# Substitutions in a nanobody designed against profilin-1

The starting design was a 122-residue nanobody, modelled with CDR2, CDR3 and part of its framework lying across the strands and adjoining loops and helices of Caenorhabditis elegans profilin-1. Every structure and effect on binding described here was predicted by computation, not measured.

Target sequence: MSGWNAYIDTMTAAAPSIKRCAIVGAADGSVWARTEADNVFKASEEELKTFVALFNDVTQVPAKGADIEGVHYVVPRTEESLIFGKKENTGFFAVKTKSAVLIAVYEGPNEVAAQVRKAVESMQTYLNNAGY

Starting design: EVQLVESGGGLVQAGGSLRLFCAASGFTFSDYSMAWLRQAPGKRREWVALISYAGDYDYADSVKDRFTISRDNAKNTVSLQMNSLKPEDTAIYFCAAESFDWGDSTYEYDYWGQGTQVTVSS

Backbone model:
């Protein structure tokens, strides 16, 4: 079990509304760690490769949305290193570090979205400061 | 003053159609993603459809293939075409605007209309 699994546990503990999450390589979408067992993050290699490439120009994302785990999300907002997607009572936050993309899929109303963003951005900052 | 004003609601028989409109004023409409939400009696408000400021869109699974969201930035309107209506679609329908400004930490919609009643009889 890689040391990256500890970061998965940290994010899910910080924001209980996170149902699934992953840490993937920013260059190719390769999975470094993910939620497992009953909450398996089930994105294909092909889907993840396409997903991480969105960070090459986040300004184009709201026009097309984003797909994760075979689910289409409308993307109403992006920032240089952050993508926010919505679908019904679910959503995701994805953030990019130097080497990785952190993806957190959550369930709940918009009121919980800020907690999820805070959890992934805190980890983003930590990993960037650690050189990742 | 910001306003979102819904119209087009009413009483319709099951299997019928309605088209809702939301007229926006007082803000830069083209910068906002726009949503339709609905609230049935005794139920929580639920997301129906969302169209991003750049034109991507999606729907709740319960209305997919029956409802169509569209926007007209020249007229500052968003609309919801509702076909094959069912009694469970009975609700107050709200138009809402979500800004692109990430300063709002609640991720709530910035502006809401007063709602328009849709009643679908069997």
């Amino acid at each position: 079990m890689s040391g990256w699994n500890a970061y998965i546990d940290t994010m899910t503990a910080a924001a209980p509304s996170i149902k699934r999450c992953a840490i993937v390589g920013a260059a190719d979408g390769s999975v470094w760690a993910r939620t497992e067992a009953d909450n398996v993050f089930k994105a294909s290699e092909e889907e993840l490769k396409t997903f991480v490439a969105l960070f090459n120009d986040v300004t184009q994302v709201p026009a097309k949305g984003a797909d994760i785990e075979g689910v289409h999300y409308v993307v109403p907002r992006t920032e240089e290193s952050l993508i926010f997607g919505k679908k019904e009572n679910t959503g995701f936050f994805a953030v990019k570090t130097k080497s990785a993309v952190l993806i957190a899929v959550y369930e709940g109303p918009n009121e919980v979205a800020a907690q999820v963003r805070k959890a992934v951005e805190s980890m983003q900052t930590y990993l960037n400061n650690a050189g990742y | 003053e910001v306003q979102l004003v819904e119209s087009g609601g009413g009483l319709v028989q099951a299997g019928g159609s309605l088209r809702l409109f939301c007229a926006a004023s007082g803000f830069t409409f083209s910068d906002y993603s726009m949503a339709w939400l609905r609230q049935a009696p005794g139920k929580r408000r639920e997301w129906v459809a969302l169209i991003s400021y750049a034109g991507d869109y999606d729907y709740a699974d319960s209305v997919k293939d029956r409802f169509t969201i569209s926007r007209d930035n020249a007229k500052n309107t968003v609309s919801l075409q509702m076909n094959s209506l069912k009694p469970e679609d009975t609700a107050i329908y709200f138009c809402a605007a979500e800004s692109f400004d990430w300063g709002d930490s609640t991720y709530e919609y910035d502006y809401w209309g007063q709602g328009t009643q849709v009643t679908v009889s069997s």

Residues are numbered sequentially along each chain, not by an antibody scheme. CDR2 covered target P62 to K64, H72, V74 and P76, while binder D58 and D61 formed salt bridges with target K87. In CDR3, E98 paired with target R77 and K86, and W102 lay against a patch that included target L82, F84 and F93. Each trial altered the baseline, the best binder up to that point, and was compared with it.

Trial 1. D101→Q replaced a CDR3 aspartate that only grazed target R77. The substitution was predicted to be harmless but no improvement, and was not kept. Q101 made a backbone hydrogen bond to that arginine, while binder W102 lost its packing against target R77, L82 and F84, so gains and losses may have cancelled.

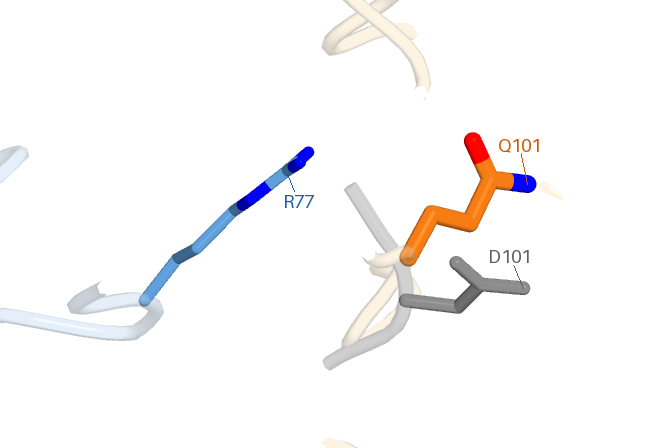
D101→Q beside target R77, with the old side chain in gray, the new one in orange and the target in blue. Here and below, any dashes link polar atoms that lie close in one sampled model; the description keeps to bonds found in a majority of the models.

Trial 2. Y59→W enlarged a CDR2 residue that had a backbone hydrogen bond to target K87. It was predicted to be probably harmful, and the baseline stood. The bond survived, but binder W47 and D58 lost packing against target K87 and H72, respectively. The larger ring may have disturbed its neighbours.

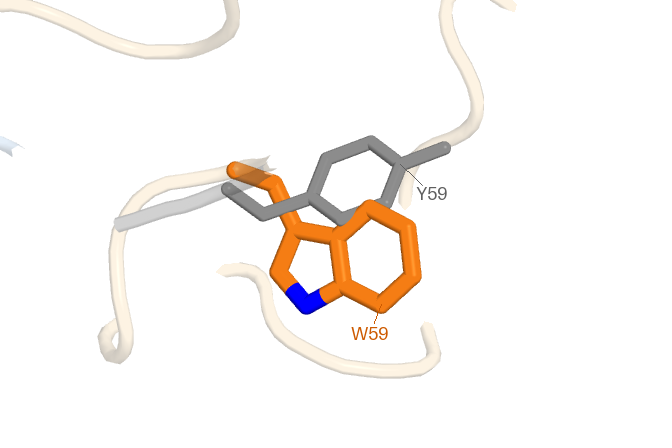
Y59→W, with no target residue near enough to be drawn.

Trial 3. W102→T shrank the CDR3 side chain that touched target R77, T78, E79, L82, F84, F93 and R117. This was predicted to be helpful, and the variant became the baseline. T102 packed against target R77 and hydrogen-bonded to it, and binder Y107 also settled against that arginine. A small polar residue may have let the loop fit better around it, outweighing the tryptophan's broad contact.

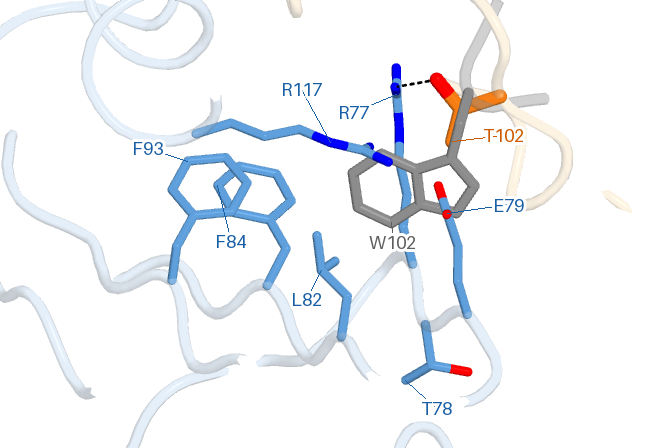
W102→T among target R77, T78, E79, L82, F84, F93 and R117.

Trial 4. S33→F put an aromatic ring in CDR1, where serine rested on target P76. Predicted to be severely harmful, it was discarded. The binder could no longer be placed reliably, so no new contacts could be read. There was probably too little room beside the proline for so large a side chain.

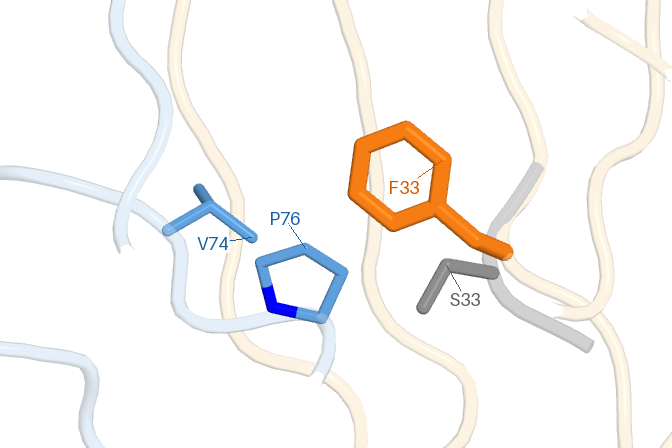
S33→F with target V74 and P76.

Trial 5. G103→T added a side chain at a CDR3 position with no consistent target contact. The change was predicted to be harmful, and glycine stayed. T103 reached target R117, but binder Y107 came away from target R77, F84 and F93. Glycine's flexibility may have been needed to seat that tyrosine.

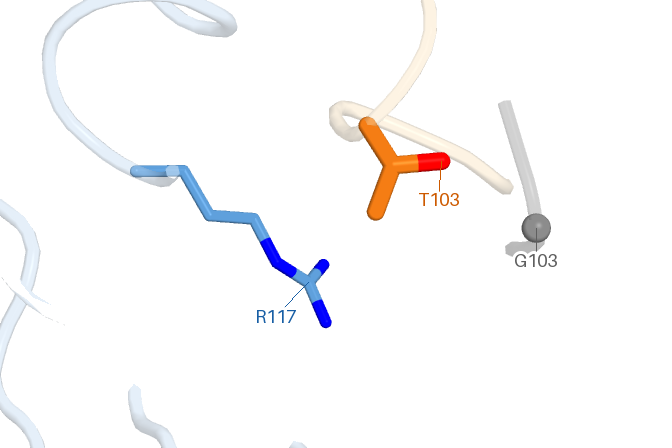
G103→T near target R117, with the old binder laid onto the new pose.

Trial 6. E98→F, F100→S, D104→G and E108→D were combined in CDR3. E98 had touched target P76 and paired with K86, F100 and D104 had skimmed target R77, and E108 had lain against the like-charged target E111. The set was predicted to be harmless, without benefit, and was not adopted. F98 packed against target P76, R77 and F84, G104 made a backbone hydrogen bond to target R117, and D108 met target N110. Losing the salt bridge, and binder Y107's contacts with target N110 and A114, may have offset these gains.

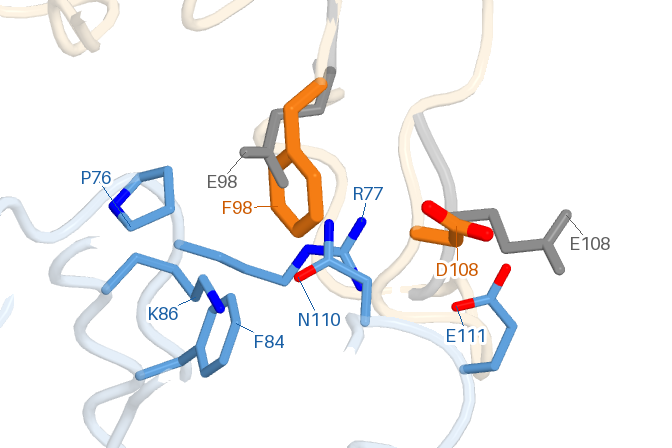
E98→F and E108→D with target P76, R77, F84, K86, N110 and E111.

Trial 7. S99→D and S105→D added two negative charges to CDR3. S99 had a backbone hydrogen bond to target R77, and S105 only brushed target A114. The pair was predicted to be very harmful and was dropped. D99 lost the bond, and D105 made only marginal contact with target A114 and R117. Neither formed a salt bridge, so the charges may have distorted an already acidic loop without compensation.

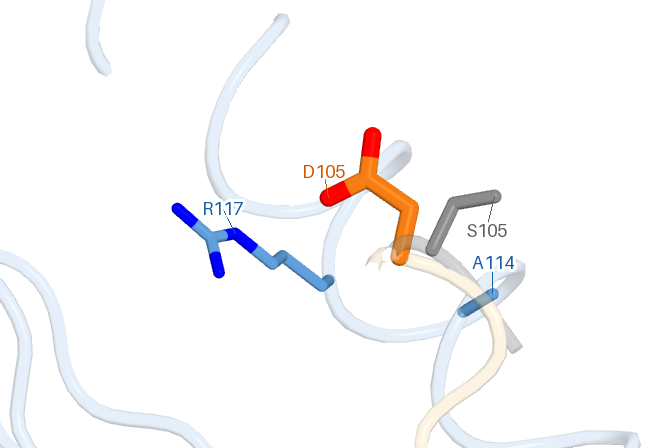
S105→D with target A114 and R117.

Trial 8. L50→F in CDR2 accompanied E98→F and E108→D. L50 had rested on target V74 and K86, E98 had engaged target P76 and K86, and E108 had touched target E111. Together they were predicted to be harmful, and none was retained. Both new rings packed against target P76 and K86, and D108 hydrogen-bonded to target N110, but binder Y109 lost its bond to the lysine. Crowding a charged group with two rings while removing its polar partners was a plausible cost.

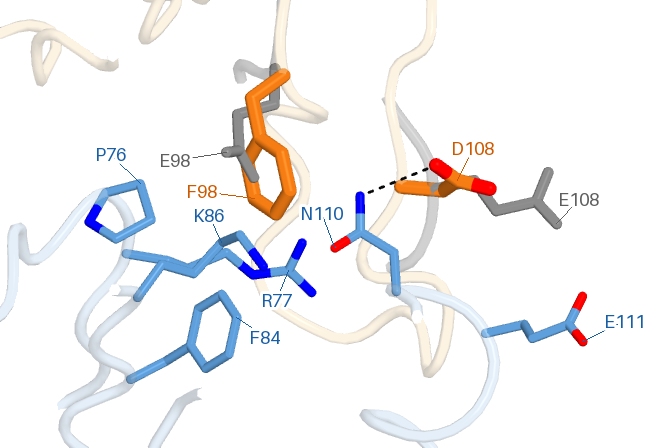
E98→F and E108→D beside target P76, R77, F84, K86, N110 and E111.

Trial 9. L50→M and T106→S changed the leucine on target V74 and K86 and a CDR3 threonine that scarcely reached target N110 and A114. The pair was predicted to be slightly helpful and entered the baseline. M50 kept the leucine's contacts and added target P76, whereas S106 only grazed target R77. Flexible methionine may have fitted this surface better, although neither substitution was tested alone.

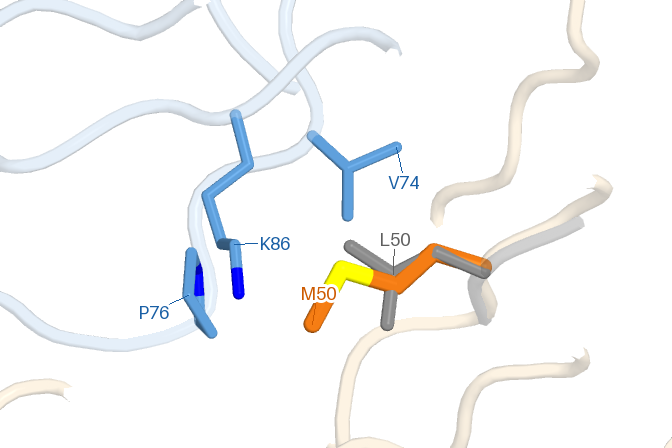
L50→M with target V74, P76 and K86.

Trial 10. M50→F, E98→F, F100→S and S106→T were made together. M50 had covered target V74, P76 and K86, E98 had shared the last two, and F100 and S106 had been peripheral. The combination was predicted to be harmless but no better, leaving the baseline unchanged. F50 lay on target V74 and P76, F98 lay on target P76, R77 and F84, and T106 gained a backbone hydrogen bond to the arginine. Binder S33 and Y109 lost contacts, perhaps balancing the gains.

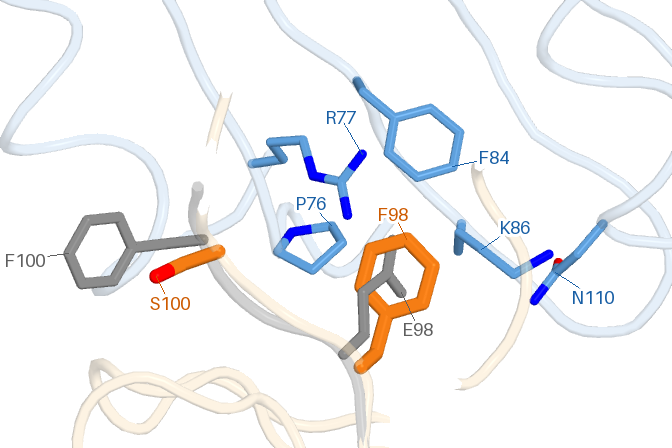
E98→F and F100→S with target P76, R77, F84, K86 and N110.

Trial 11. F100→S, S106→T and E108→D altered two CDR3 residues at the fringe of target R77 and one resting on target N110. These were predicted to be harmless, with no net gain, and were set aside. D108 added a hydrogen bond to the asparagine, and binder D101 and Y107 bonded to target R77, while binder Y109 lost its bond to target K86. Additional hydrogen bonds apparently did not suffice.

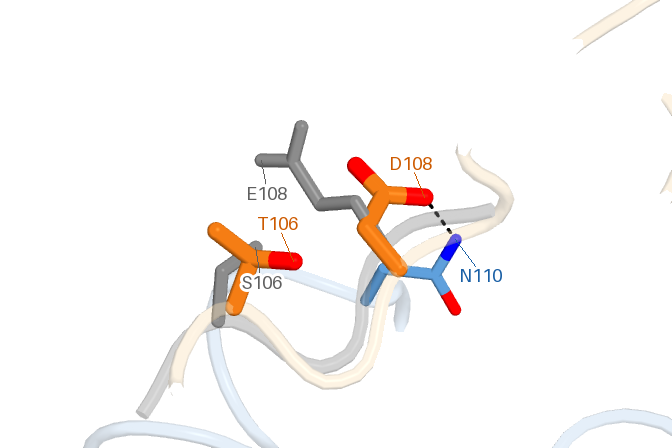
E108→D and S106→T with target N110.

Trial 12. M50→F, S99→D and F100→S replaced the methionine on target V74, P76 and K86 and two CDR3 residues that, in this baseline, lightly touched target P76. The result was predicted to be harmful and was rejected. F50 kept the methionine's partners and D99 hardly reached target R77, while binder S33 and Y53 lifted off target P76. The ring, the charge or both may have shifted the fit.

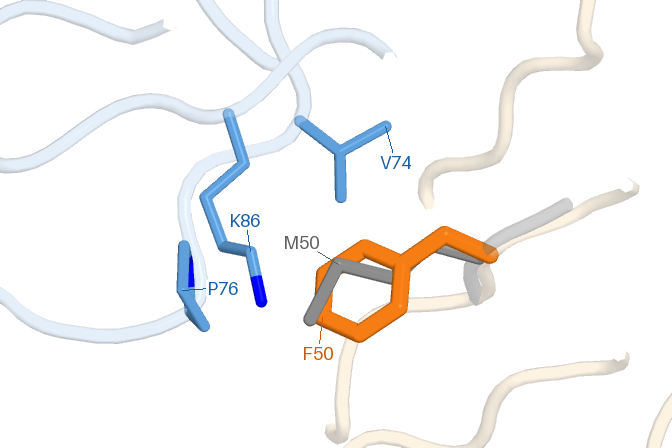
M50→F with target V74, P76 and K86.

Trial 13. F100→S alone removed a ring in glancing contact with target P76 and R77. It was predicted to be harmless, with no advantage, and the baseline stayed. Serine was just as peripheral, suggesting that this side chain contributed little.

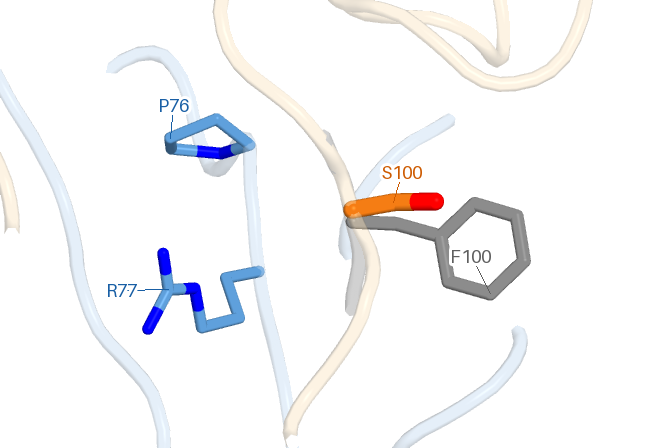
F100→S with target P76 and R77.

Trial 14. E98→F, F100→S and E108→D replaced the glutamate on target P76 and K86, the peripheral phenylalanine, and the glutamate on target N110. The three were predicted to be helpful and were carried forward. F98 traded the salt bridge for packing against target P76, R77 and F84, and D108 hydrogen-bonded to target N110. Comparison with trials 11 and 13 hinted at a role for F98 but did not isolate it. The same three had brought no gain in trial 6, alongside binder L50, G104 and T106, so the benefit seemed to depend on context.

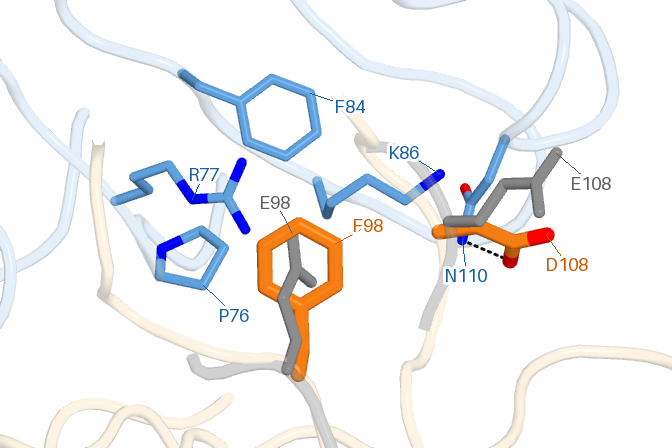
E98→F and E108→D with target P76, R77, F84, K86 and N110.

The best design came from trial 14 and carried L50→M, E98→F, F100→S, W102→T, T106→S and E108→D. Its interface was modelled with confidence, and it was predicted to be far better than the start.

Final design: EVQLVESGGGLVQAGGSLRLFCAASGFTFSDYSMAWLRQAPGKRREWVAMISYAGDYDYADSVKDRFTISRDNAKNTVSLQMNSLKPEDTAIYFCAAFSSDTGDSSYDYDYWGQGTQVTVSS

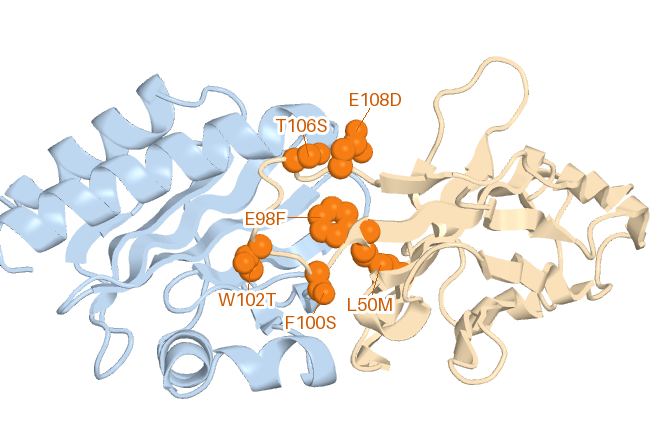
The final complex, with the target in pale blue, the binder in pale orange and the substituted side chains as orange spheres.

Overall, the predictions favored a CDR3 wrapped around target R77, with backbone hydrogen bonds from binder positions 99, 101, 104 and 106. Aromatic binder residues F98 and Y107 covered that arginine and the hydrophobic surface of target P76, F84 and F93. This arrangement went with a small polar residue at binder position 102, glycine at 103 and an aspartate at 108 bonded to target N110. Binder position 100 accepted either phenylalanine or serine.

Outside CDR3, the favored binder had a small residue at 33 and a flexible hydrophobic one at 50, both against target P76. It retained W47, D58 and D61 around target K87, S52 to A54 against target P62, and D56 bonded to target H72. The predictions disfavored bulk at binder position 33, tryptophan at 102 and probably at 59, and threonine at 103. Phenylalanine at 50 never featured in an improvement, and aspartate at 99 or 105 appeared only in variants predicted to be harmful, though none of these three was tested alone.